# An antibody Fv against a DUF1330 protein

The binder covers a largely helical surface of a DUF1330 domain-containing protein from Alphaproteobacteria, where charged and polar side chains lie among hydrophobic ones. The structures and binding changes described here are a model's predictions for each variant, not measurements.

Target sequence: MSFVLVDILPLKPGATLEEAVAYFDGLKPVFERHGLQRLDQPLRAEKALRGAVPANLVNLFQTADPESSLKGMSEDPEYQSQMARRDQLFDLEQATILLTARMS

Starting Fv: VH: QVQLVQSGAEVKKPGASVKVSCKASGYTLTNYDIHWVRQAPGQGLEWMGYIYPHNGTTKYHQNFKDRVTMTRDTSISTAYMELSRLRSDDTAVYYCARDEFTFGGPLGMDYWGQGTTVTVSS VL: DIVMSQSPSSLSASVGDRVTITCKSSQSTSSNNNISIIVAWYQQKPGKSPKLLIYWNDKLESGVPDRFSGSGSGTDFTLTISSLQPEDFATYYCQQGLGGATFGQGTKLEIK

The two are predicted to dock like this:
């Protein structure tokens, strides 16, 4: 079964979308070795039409084994070395991360 | 080898404060949330809150938010929990625990400190 | 806050028995968007810290014997011990992690 992780990410004050996209681009080898494939383009949140979910950047990552992928990311020294940069860019306290499954 | 080592037992009077330490080794403290969980004698586990040690962000359970402060000193790989205005029903064992995932809420606390007994008596 | 209700609160069993412990969240079908919560299970022996057994509803933590298994989704979750061993007599807790941690009240498993 194929799953899609949906990262709905607000940015910290002073962070730019360009910096946020570059952060994820630099981590591409790391996600890939843990079975995460980012779908082609990240999404910029343009308008809130309903709801109060904070958002600036939305990423979609496909994975066949989401638990293994997320645990592998959490333990990866290269990902861990970039956590200071992540925290400068993203307001993770206000972020929403959903595990979704493709409907057949 | 991942290890969380807590400070020793404390005896306090009502109205005092207690500060419990939790020293991490075998991993980088700032990479994982630290949760604080207490257990009164003969009772179950009660979550108090967490700290994200990288930047000091905290979230406290409603029952403790006006009395608890969680901090860390990353230079010595140590997290702290301070509970003020102690009451006799704060007598418990206090645990620190690491969340095994670095994103979202606690999805599994894989390593726990040995516990710190805090006794509050007049 | 999500409340986690465990049953039974205590249980007597013999070595070799199959044991089932259940945990139910307070999220009702009328108040939720049908997204399943993620549950962990812990074992605690007297005088010891809790030990993680199961995470992500049904994933076995490294080093935990495969007689332990987790199942369930939505609001109803189960820990199963397929053949009790002497070292399994302990108290067991479920825990959900959405918005913070909530533990069930515990299930004490005693030797019959």
């Amino acid at each position: 079964m194929s799953f899609v992780l949906v990262d709905i990410l607000p940015l910290k004050p002073g962070a730019t979308l360009e910096e946020a996209v570059a952060y994820f681009d630099g981590l591409k080898p790391v996600f890939e070795r843990h079975g995460l494939q980012r779908l082609d383009q990240p999404l910029r949140a343009e308008k809130a039409l309903r709801g109060a979910v904070p958002a600036n950047l939305v990423n979609l990552f496909q994975t066949a084994d989401p638990e293994s992928s997320l645990k592998g990311m959490s333990e990866d020294p290269e990902y861990q070395s970039q956590m200071a940069r992540r925290d400068q860019l993203f307001d993770l306290e206000q972020a929403t991360i959903l595990l979704t499954a493709r409907m057949s | 080898q991942v290890q969380l080592v807590q400070s020793g037992a404390e005896v306090k009077k009502p109205g005092a404060s207690v500060k419990v330490s939790c020293k991490a080794s075998g991993y980088t403290l700032t990479n994982y949330d630290i949760h604080w969980v207490r257990q009164a004698p003969g009772q179950g586990l009660e979550w108090m809150g967490y700290i994200y040690p990288h930047n000091g962000t905290t979230k406290y359970h409603q029952n403790f938010k006006d009395r608890v402060t969680m901090t860390r000193d990353t230079s010595i790989s140590t997290a702290y929990m301070e509970l003020s205005r102690l009451r006799s029903d704060d007598t418990a064992v206090y645990y620190c625990a690491r969340d095994e995932f670095t994103f979202g809420g606690p999805l599994g606390m894989d390593y726990w400190g040995q516990g710190t007994t805090v006794t509050v008596s007049s | 806050d999500i409340v986690m209700s465990q049953s039974p609160s205590s249980l007597s069993a013999s070595v070799g028995d199959r044991v089932t412990i259940t945990c139910k969240s307070s999220q009702s079908t009328s108040s939720n968007n049908n997204i399943s919560i993620i549950v962990a299970w812990y074992q605690q022996k007297p005088g010891k810290s809790p030990k993680l057994l199961i995470y992500w509803n049904d994933k076995l933590e490294s080093g935990v014997p495969d007689r332990f298994s987790g199942s369930g989704s939505g609001t109803d979750f189960t820990l199963t011990i397929s053949s009790l061993q002497p070292e399994d007599f302990a108290t067991y807790y479920c825990q959900q992690g959405l918005g913070g941690a909530t533990f069930g009240q515990g299930t004490k498993l005693e030797i019959k």

Binder residues are marked HC (heavy chain) or LC (light chain), and unmarked residues belong to the target. Numbering is sequential along each chain and follows no antibody scheme.

At the start, CDR-H1 meets Q80 and M83, CDR-H2 lies around D87 and E93, CDR-H3 covers L70, K71 and S74, and the light chain gathers around E67. Each trial is compared with the baseline, the best design so far.

## The heavy-chain loops

What happens with HC T30→S and HC Y32→H in CDR-H1? Predicted affinity is lower, and the baseline stays. HC T30 only grazes M83, while HC Y32 hydrogen-bonds to Q80. The shorter histidine may miss that bond, but the variant has no reliable pose, and the two mutations cannot be judged separately.

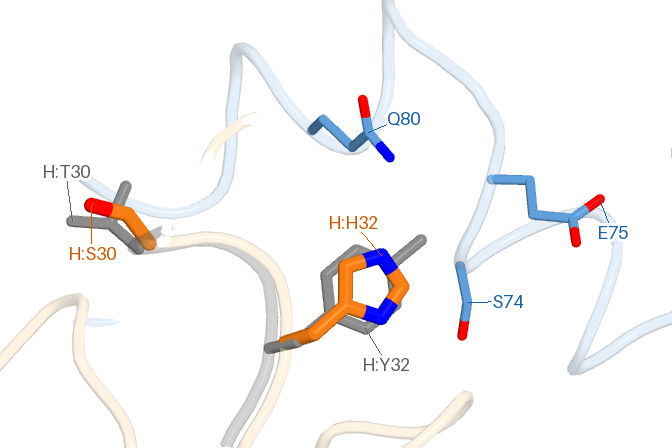
HC Y32→H and HC T30→S are shown near S74, E75 and Q80, with old side chains gray, new ones orange and target residues blue. These views use one predicted model apiece and draw its polar contacts as dashes; some don't hold up in repeat predictions, and the text doesn't count them.

What does HC G104→V do in CDR-H3? It is predicted to bind far more tightly and becomes the baseline. Glycine makes no lasting contact, whereas valine packs against I97 on a target strand. HC F103 also reaches I97, and HC T102 gains packing with Y79 while losing one hydrogen bond to S74. The branched side chain probably fills a hydrophobic gap and helps seat the loop.

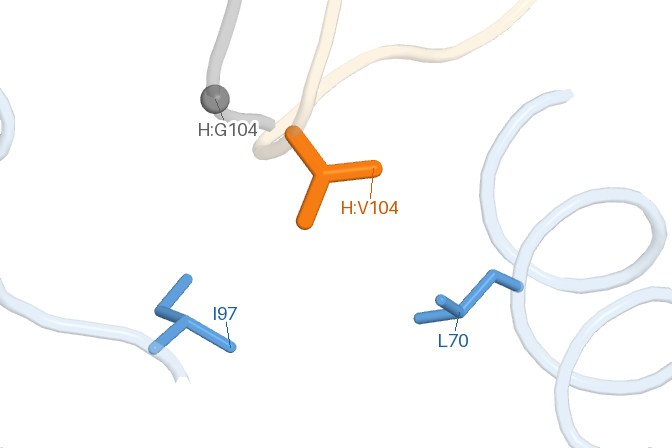
HC G104→V is shown with target L70 and I97.

## The light chain beside E67

How does HC G104→V's new baseline respond to LC W56→H in CDR-L2? Predicted affinity is much lower, so tryptophan stays. Its broad ring rests against P66, E67 and L70. The variant cannot be placed with confidence, but histidine plausibly covers too little of this helix.

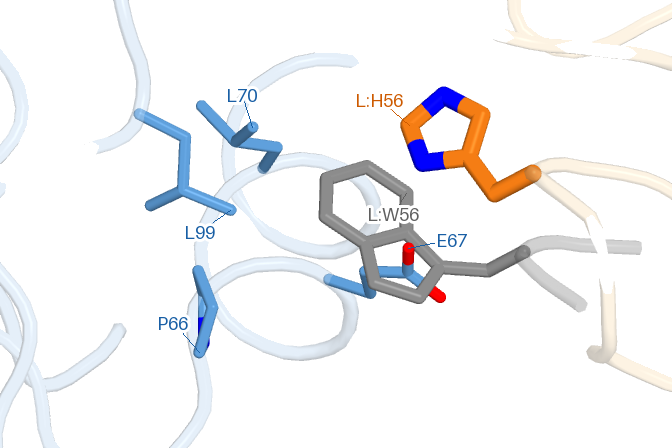
LC W56→H is shown with target P66, E67, L70 and L99.

What about LC K59→M in the same loop? This mutation is expected to hurt greatly and is dropped. Lysine lies against the acidic E67, and methionine offers similar length without the positive charge. Lost attraction is a possible cause, though there is no dependable pose to check.

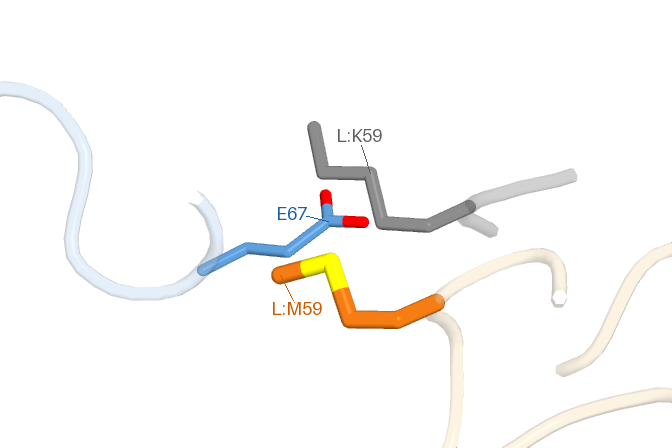
LC K59→M appears beside target E67.

How does a polar replacement, LC K59→N, fare? It is predicted to bind more weakly, and lysine remains. Asparagine still touches E67, but LC Y55 loses its hydrogen bond and packing there, and LC D58 comes close to that like charge. HC V104 also leaves I97. Lysine may help offset the negative charge in this corner.

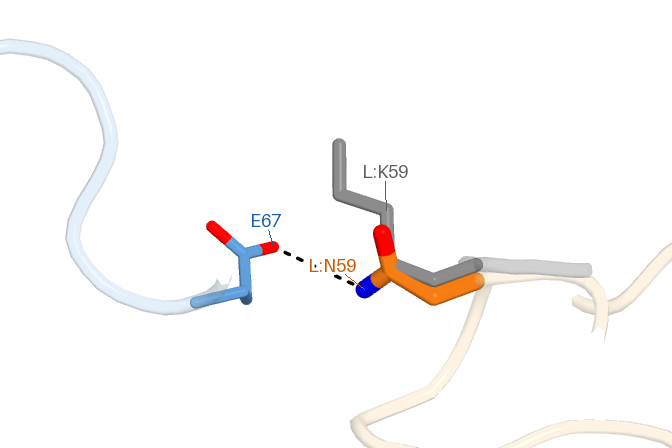
LC K59→N appears beside target E67.

What follows from LC W56→N? Predicted affinity falls sharply, and the baseline is unchanged. A small amide replaces the ring covering P66, E67 and L70, and no trustworthy pose emerges. Together with the histidine result, this suggests that the patch needs a large nonpolar face.

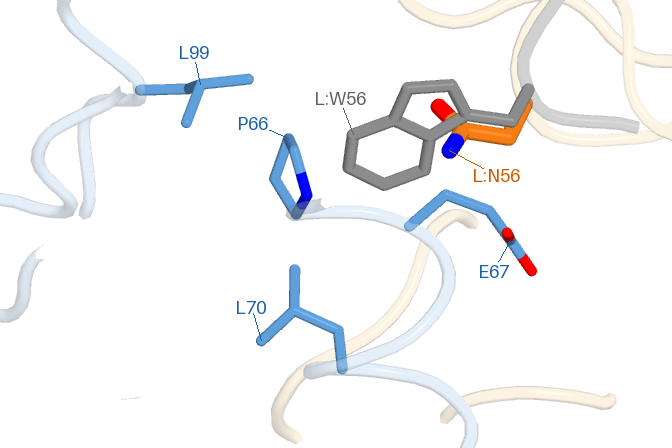
LC W56→N is shown with target P66, E67, L70 and L99, the variant laid onto the earlier design's pose.

## CDR-H2 and the light chain

What do HC T57→R and LC K59→V do together? Predicted affinity is about the same, and neither is kept. In CDR-H2, arginine turns threonine's packing against E93 into a salt bridge, while the light-chain valine still touches E67. HC Y50 loses its hydrogen bond to E93, HC T102 leaves Y79, and HC F103 moves from I97 to M73. The bridge may compensate for these losses and the missing lysine, but neither mutation is tested alone.

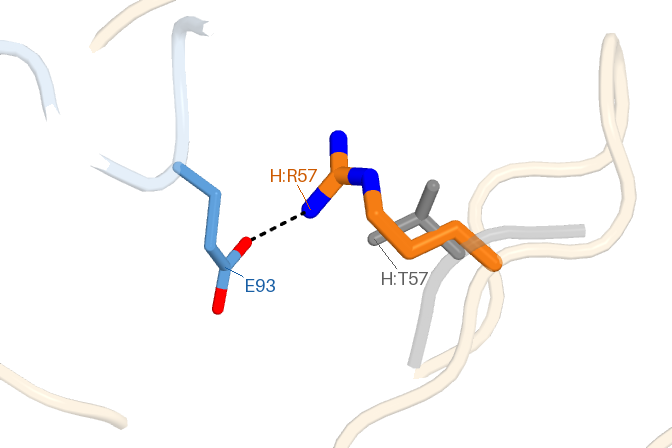
HC T57→R is shown with target E93.

How does the pair HC N55→R and LC Y55→F perform? It is expected to hurt and is set aside. The CDR-H2 asparagine only brushes D87; arginine packs there but approaches the positive K12. In the light-chain framework, phenylalanine still touches E67 but loses tyrosine's hydrogen bonds to E67 and K71 and its packing with K71. Repulsion, the missing hydroxyl or both could be responsible.

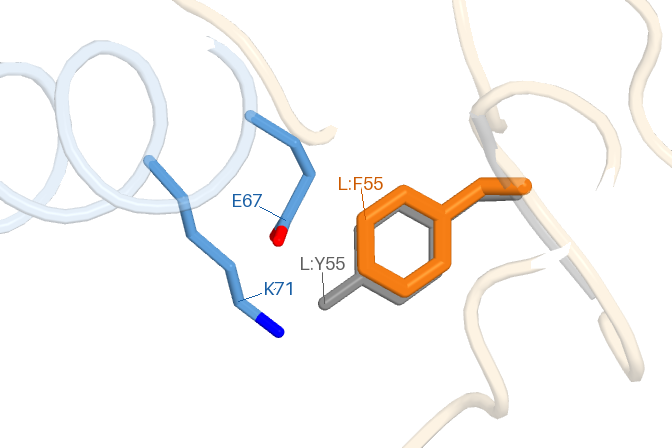
LC Y55→F is shown with target E67 and K71.

## CDR-H3 and its neighbouring loops

What does a charge in CDR-H3, HC F101→D, change? Predicted affinity is lower, so phenylalanine stays. Its ring lies against L70 and K71, whereas aspartate meets M83 and forms a salt bridge with R86. HC E100 loses its bridge to K71 and nears the acidic E75, and hydrogen bonds from HC Y32 and HC Y50 disappear. The new bridge seems not to repay this rearrangement.

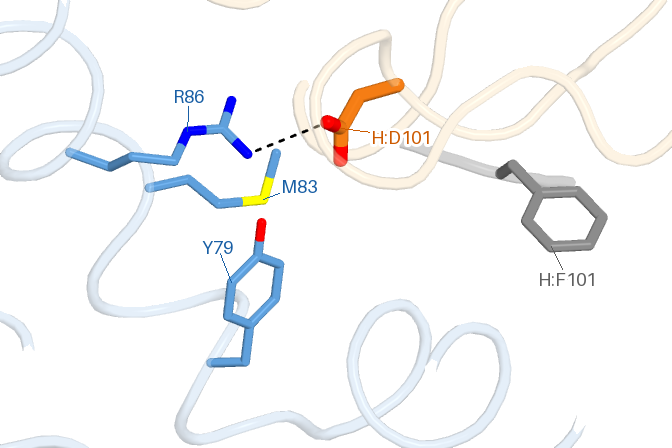
HC F101→D is shown with target Y79, M83 and R86, the old binder laid onto the new pose.

What is the effect of HC H54→N in CDR-H2? Predicted binding is essentially unchanged, and histidine is retained. Histidine packs against A84 and hydrogen-bonds to D87, while asparagine merely skims these residues and M83. The original contacts apparently add little.

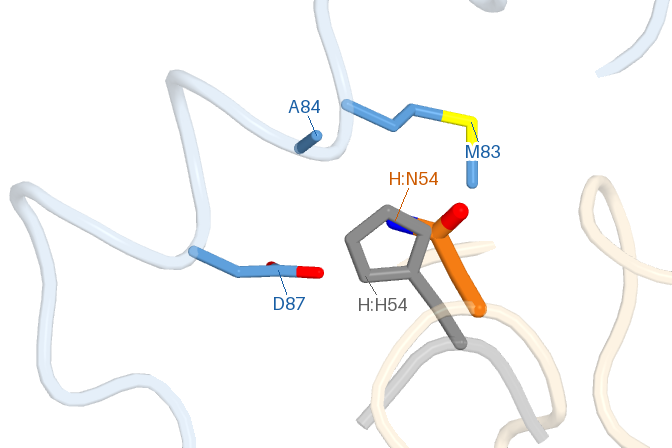
HC H54→N is shown with target M83, A84 and D87.

And HC H54→W combined with HC E100→D? The variant is predicted to bind far more weakly and is discarded. Tryptophan might crowd histidine's place by A84 and D87, and the shorter aspartate might strain the CDR-H3 salt bridge to K71. The pose is too uncertain to distinguish these explanations.

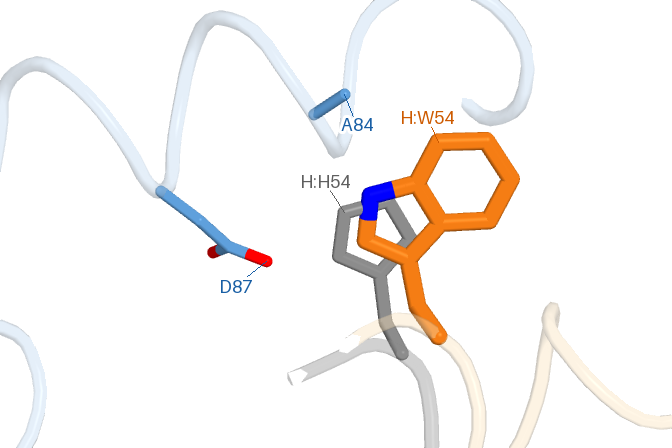
HC H54→W is shown with target A84 and D87.

What comes of adding a hydroxyl with HC F103→Y? Predicted affinity is higher, and this becomes the baseline. Tyrosine keeps phenylalanine's contact with I97, adds packing against D7 and L92, and hydrogen-bonds to D7. HC T102 also gains contact with M83. The ring likely suits the hydrophobic surface while its hydroxyl serves the adjacent carboxylate.

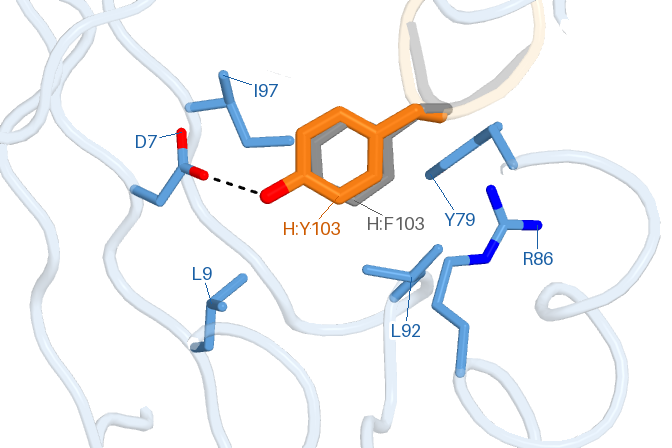
HC F103→Y is shown among target residues including D7, L92 and I97.

How does HC F101→S compare? It is expected to hurt and is not carried forward. Serine gives up the packing against L70 and K71 and scarcely reaches S74. HC T102 loses its backbone hydrogen bond and packing with S74, suggesting that the ring also supports its neighbour.

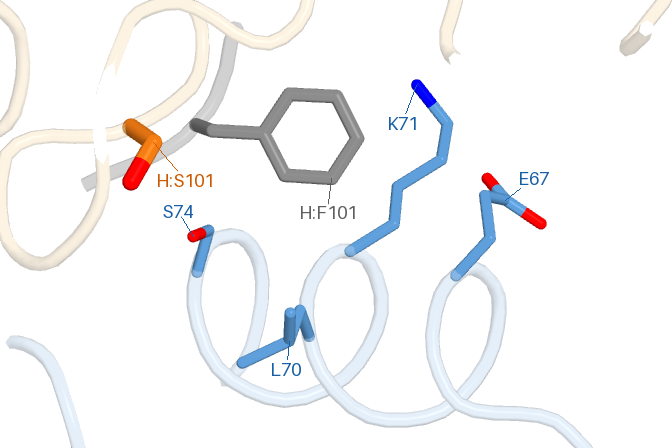
HC F101→S is shown with target E67, L70, K71 and S74.

What if HC F101→P accompanies HC Y103→L? Predicted affinity is far lower, and both aromatic residues stay. Proline restricts the backbone and removes the side chain covering L70 and K71, while leucine cannot make tyrosine's hydrogen bond to D7. Either could matter, but the new contacts cannot be modelled reliably.

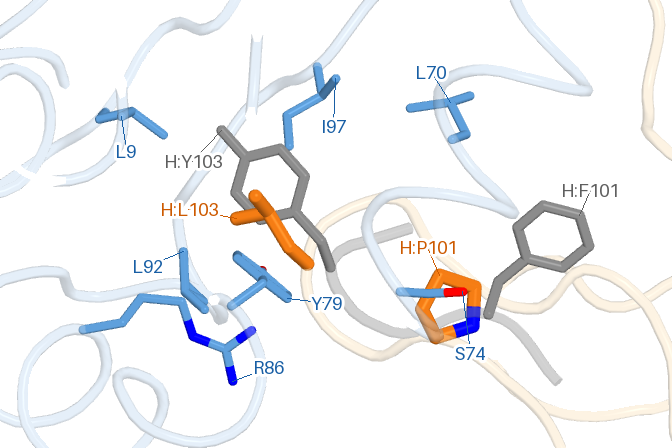
HC Y103→L and HC F101→P are shown among target residues including L70, S74, L92 and I97.

Back in CDR-H1, what do HC N31→Q and HC Y32→P do? They are expected to hurt greatly, so the baseline holds. Glutamine preserves asparagine's hydrogen bond and packing with Q80 and also reaches M83. Proline loses tyrosine's bond to Q80 and finds no steady partner. That makes proline the likelier cause, perhaps through loop shape, although the trial does not isolate it.

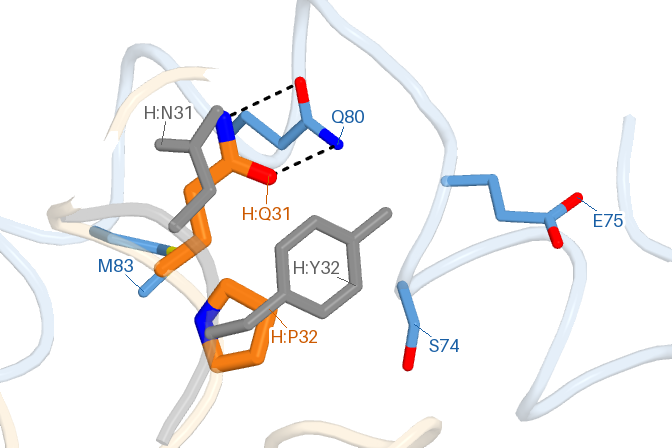
HC N31→Q and HC Y32→P are shown with target S74, E75, Q80 and M83.

Where does the hydrophobic mutation HC F101→V lead? It is predicted to bind more weakly and is dropped. Valine keeps the contact with K71 but loses L70, and HC Y32 loses its bond to Q80. Some packing appears elsewhere, yet a small nonpolar side chain seems unable to stand in for the ring.

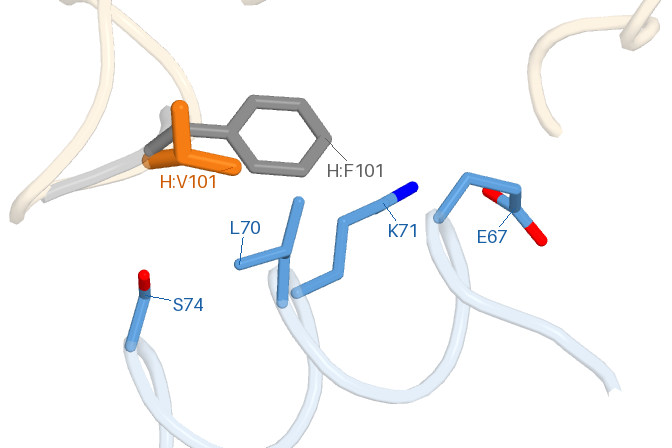
HC F101→V is shown with target E67, L70, K71 and S74.

What results from HC T57→E with HC E100→A? The pair is expected to help and becomes the baseline. In CDR-H2, threonine's faint contact with E93 gives way to a glutamate salt bridge with K12. In CDR-H3, alanine surrenders the bridge to K71 and only grazes K71 and S74. The gain could come from the new bridge, from removing an acid that can approach E75, or from both.

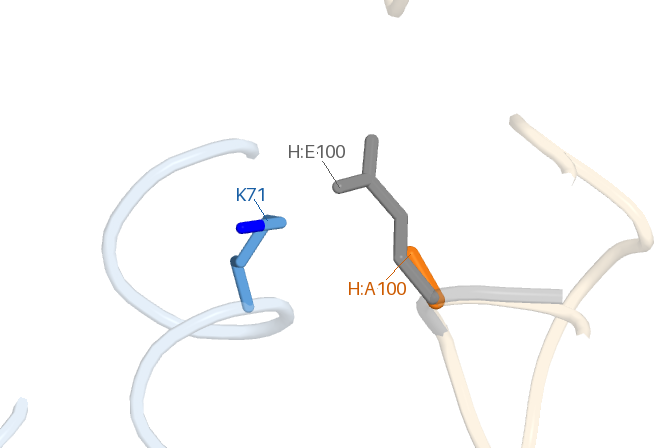
HC E100→A appears beside target K71.

## The whole interface

The best design carries HC T57→E, HC E100→A, HC F103→Y and HC G104→V. It is predicted to bind far more tightly than the start, and its interface is modelled with confidence.

Final Fv: VH: QVQLVQSGAEVKKPGASVKVSCKASGYTLTNYDIHWVRQAPGQGLEWMGYIYPHNGETKYHQNFKDRVTMTRDTSISTAYMELSRLRSDDTAVYYCARDAFTYVGPLGMDYWGQGTTVTVSS VL: DIVMSQSPSSLSASVGDRVTITCKSSQSTSSNNNISIIVAWYQQKPGKSPKLLIYWNDKLESGVPDRFSGSGSGTDFTLTISSLQPEDFATYYCQQGLGGATFGQGTKLEIK

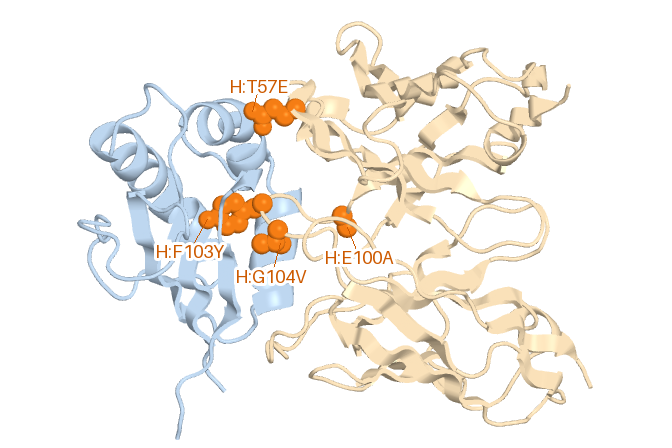
The final complex shows the target in pale blue, the binder in pale orange and side chains that differ from the start as orange spheres.

The predictions favor a CDR-H3 with substantial nonpolar side chains: HC F101 against L70 and K71, HC V104 against L70 and I97, and HC Y103 against L92 and I97 with a hydrogen bond to D7. Among them, HC T102 bonds to S74 and R86. Around E67, they favor the broad ring of LC W56 and probably the charge of LC K59 and the hydroxyl of LC Y55.

Polar partners complete the modelled interface: HC N31 and HC Y32 for Q80, HC Y50 and HC K59 for E93, and HC E57 for K12, the last tested only alongside HC A100. HC position 54 accepts histidine or asparagine. The predictions argue against shrinking HC F101 or LC W56, leaving glycine at HC position 104, or neutralizing LC K59 on its own. Less certainly, since they come in paired mutations, they also disfavor prolines at HC positions 32 and 101.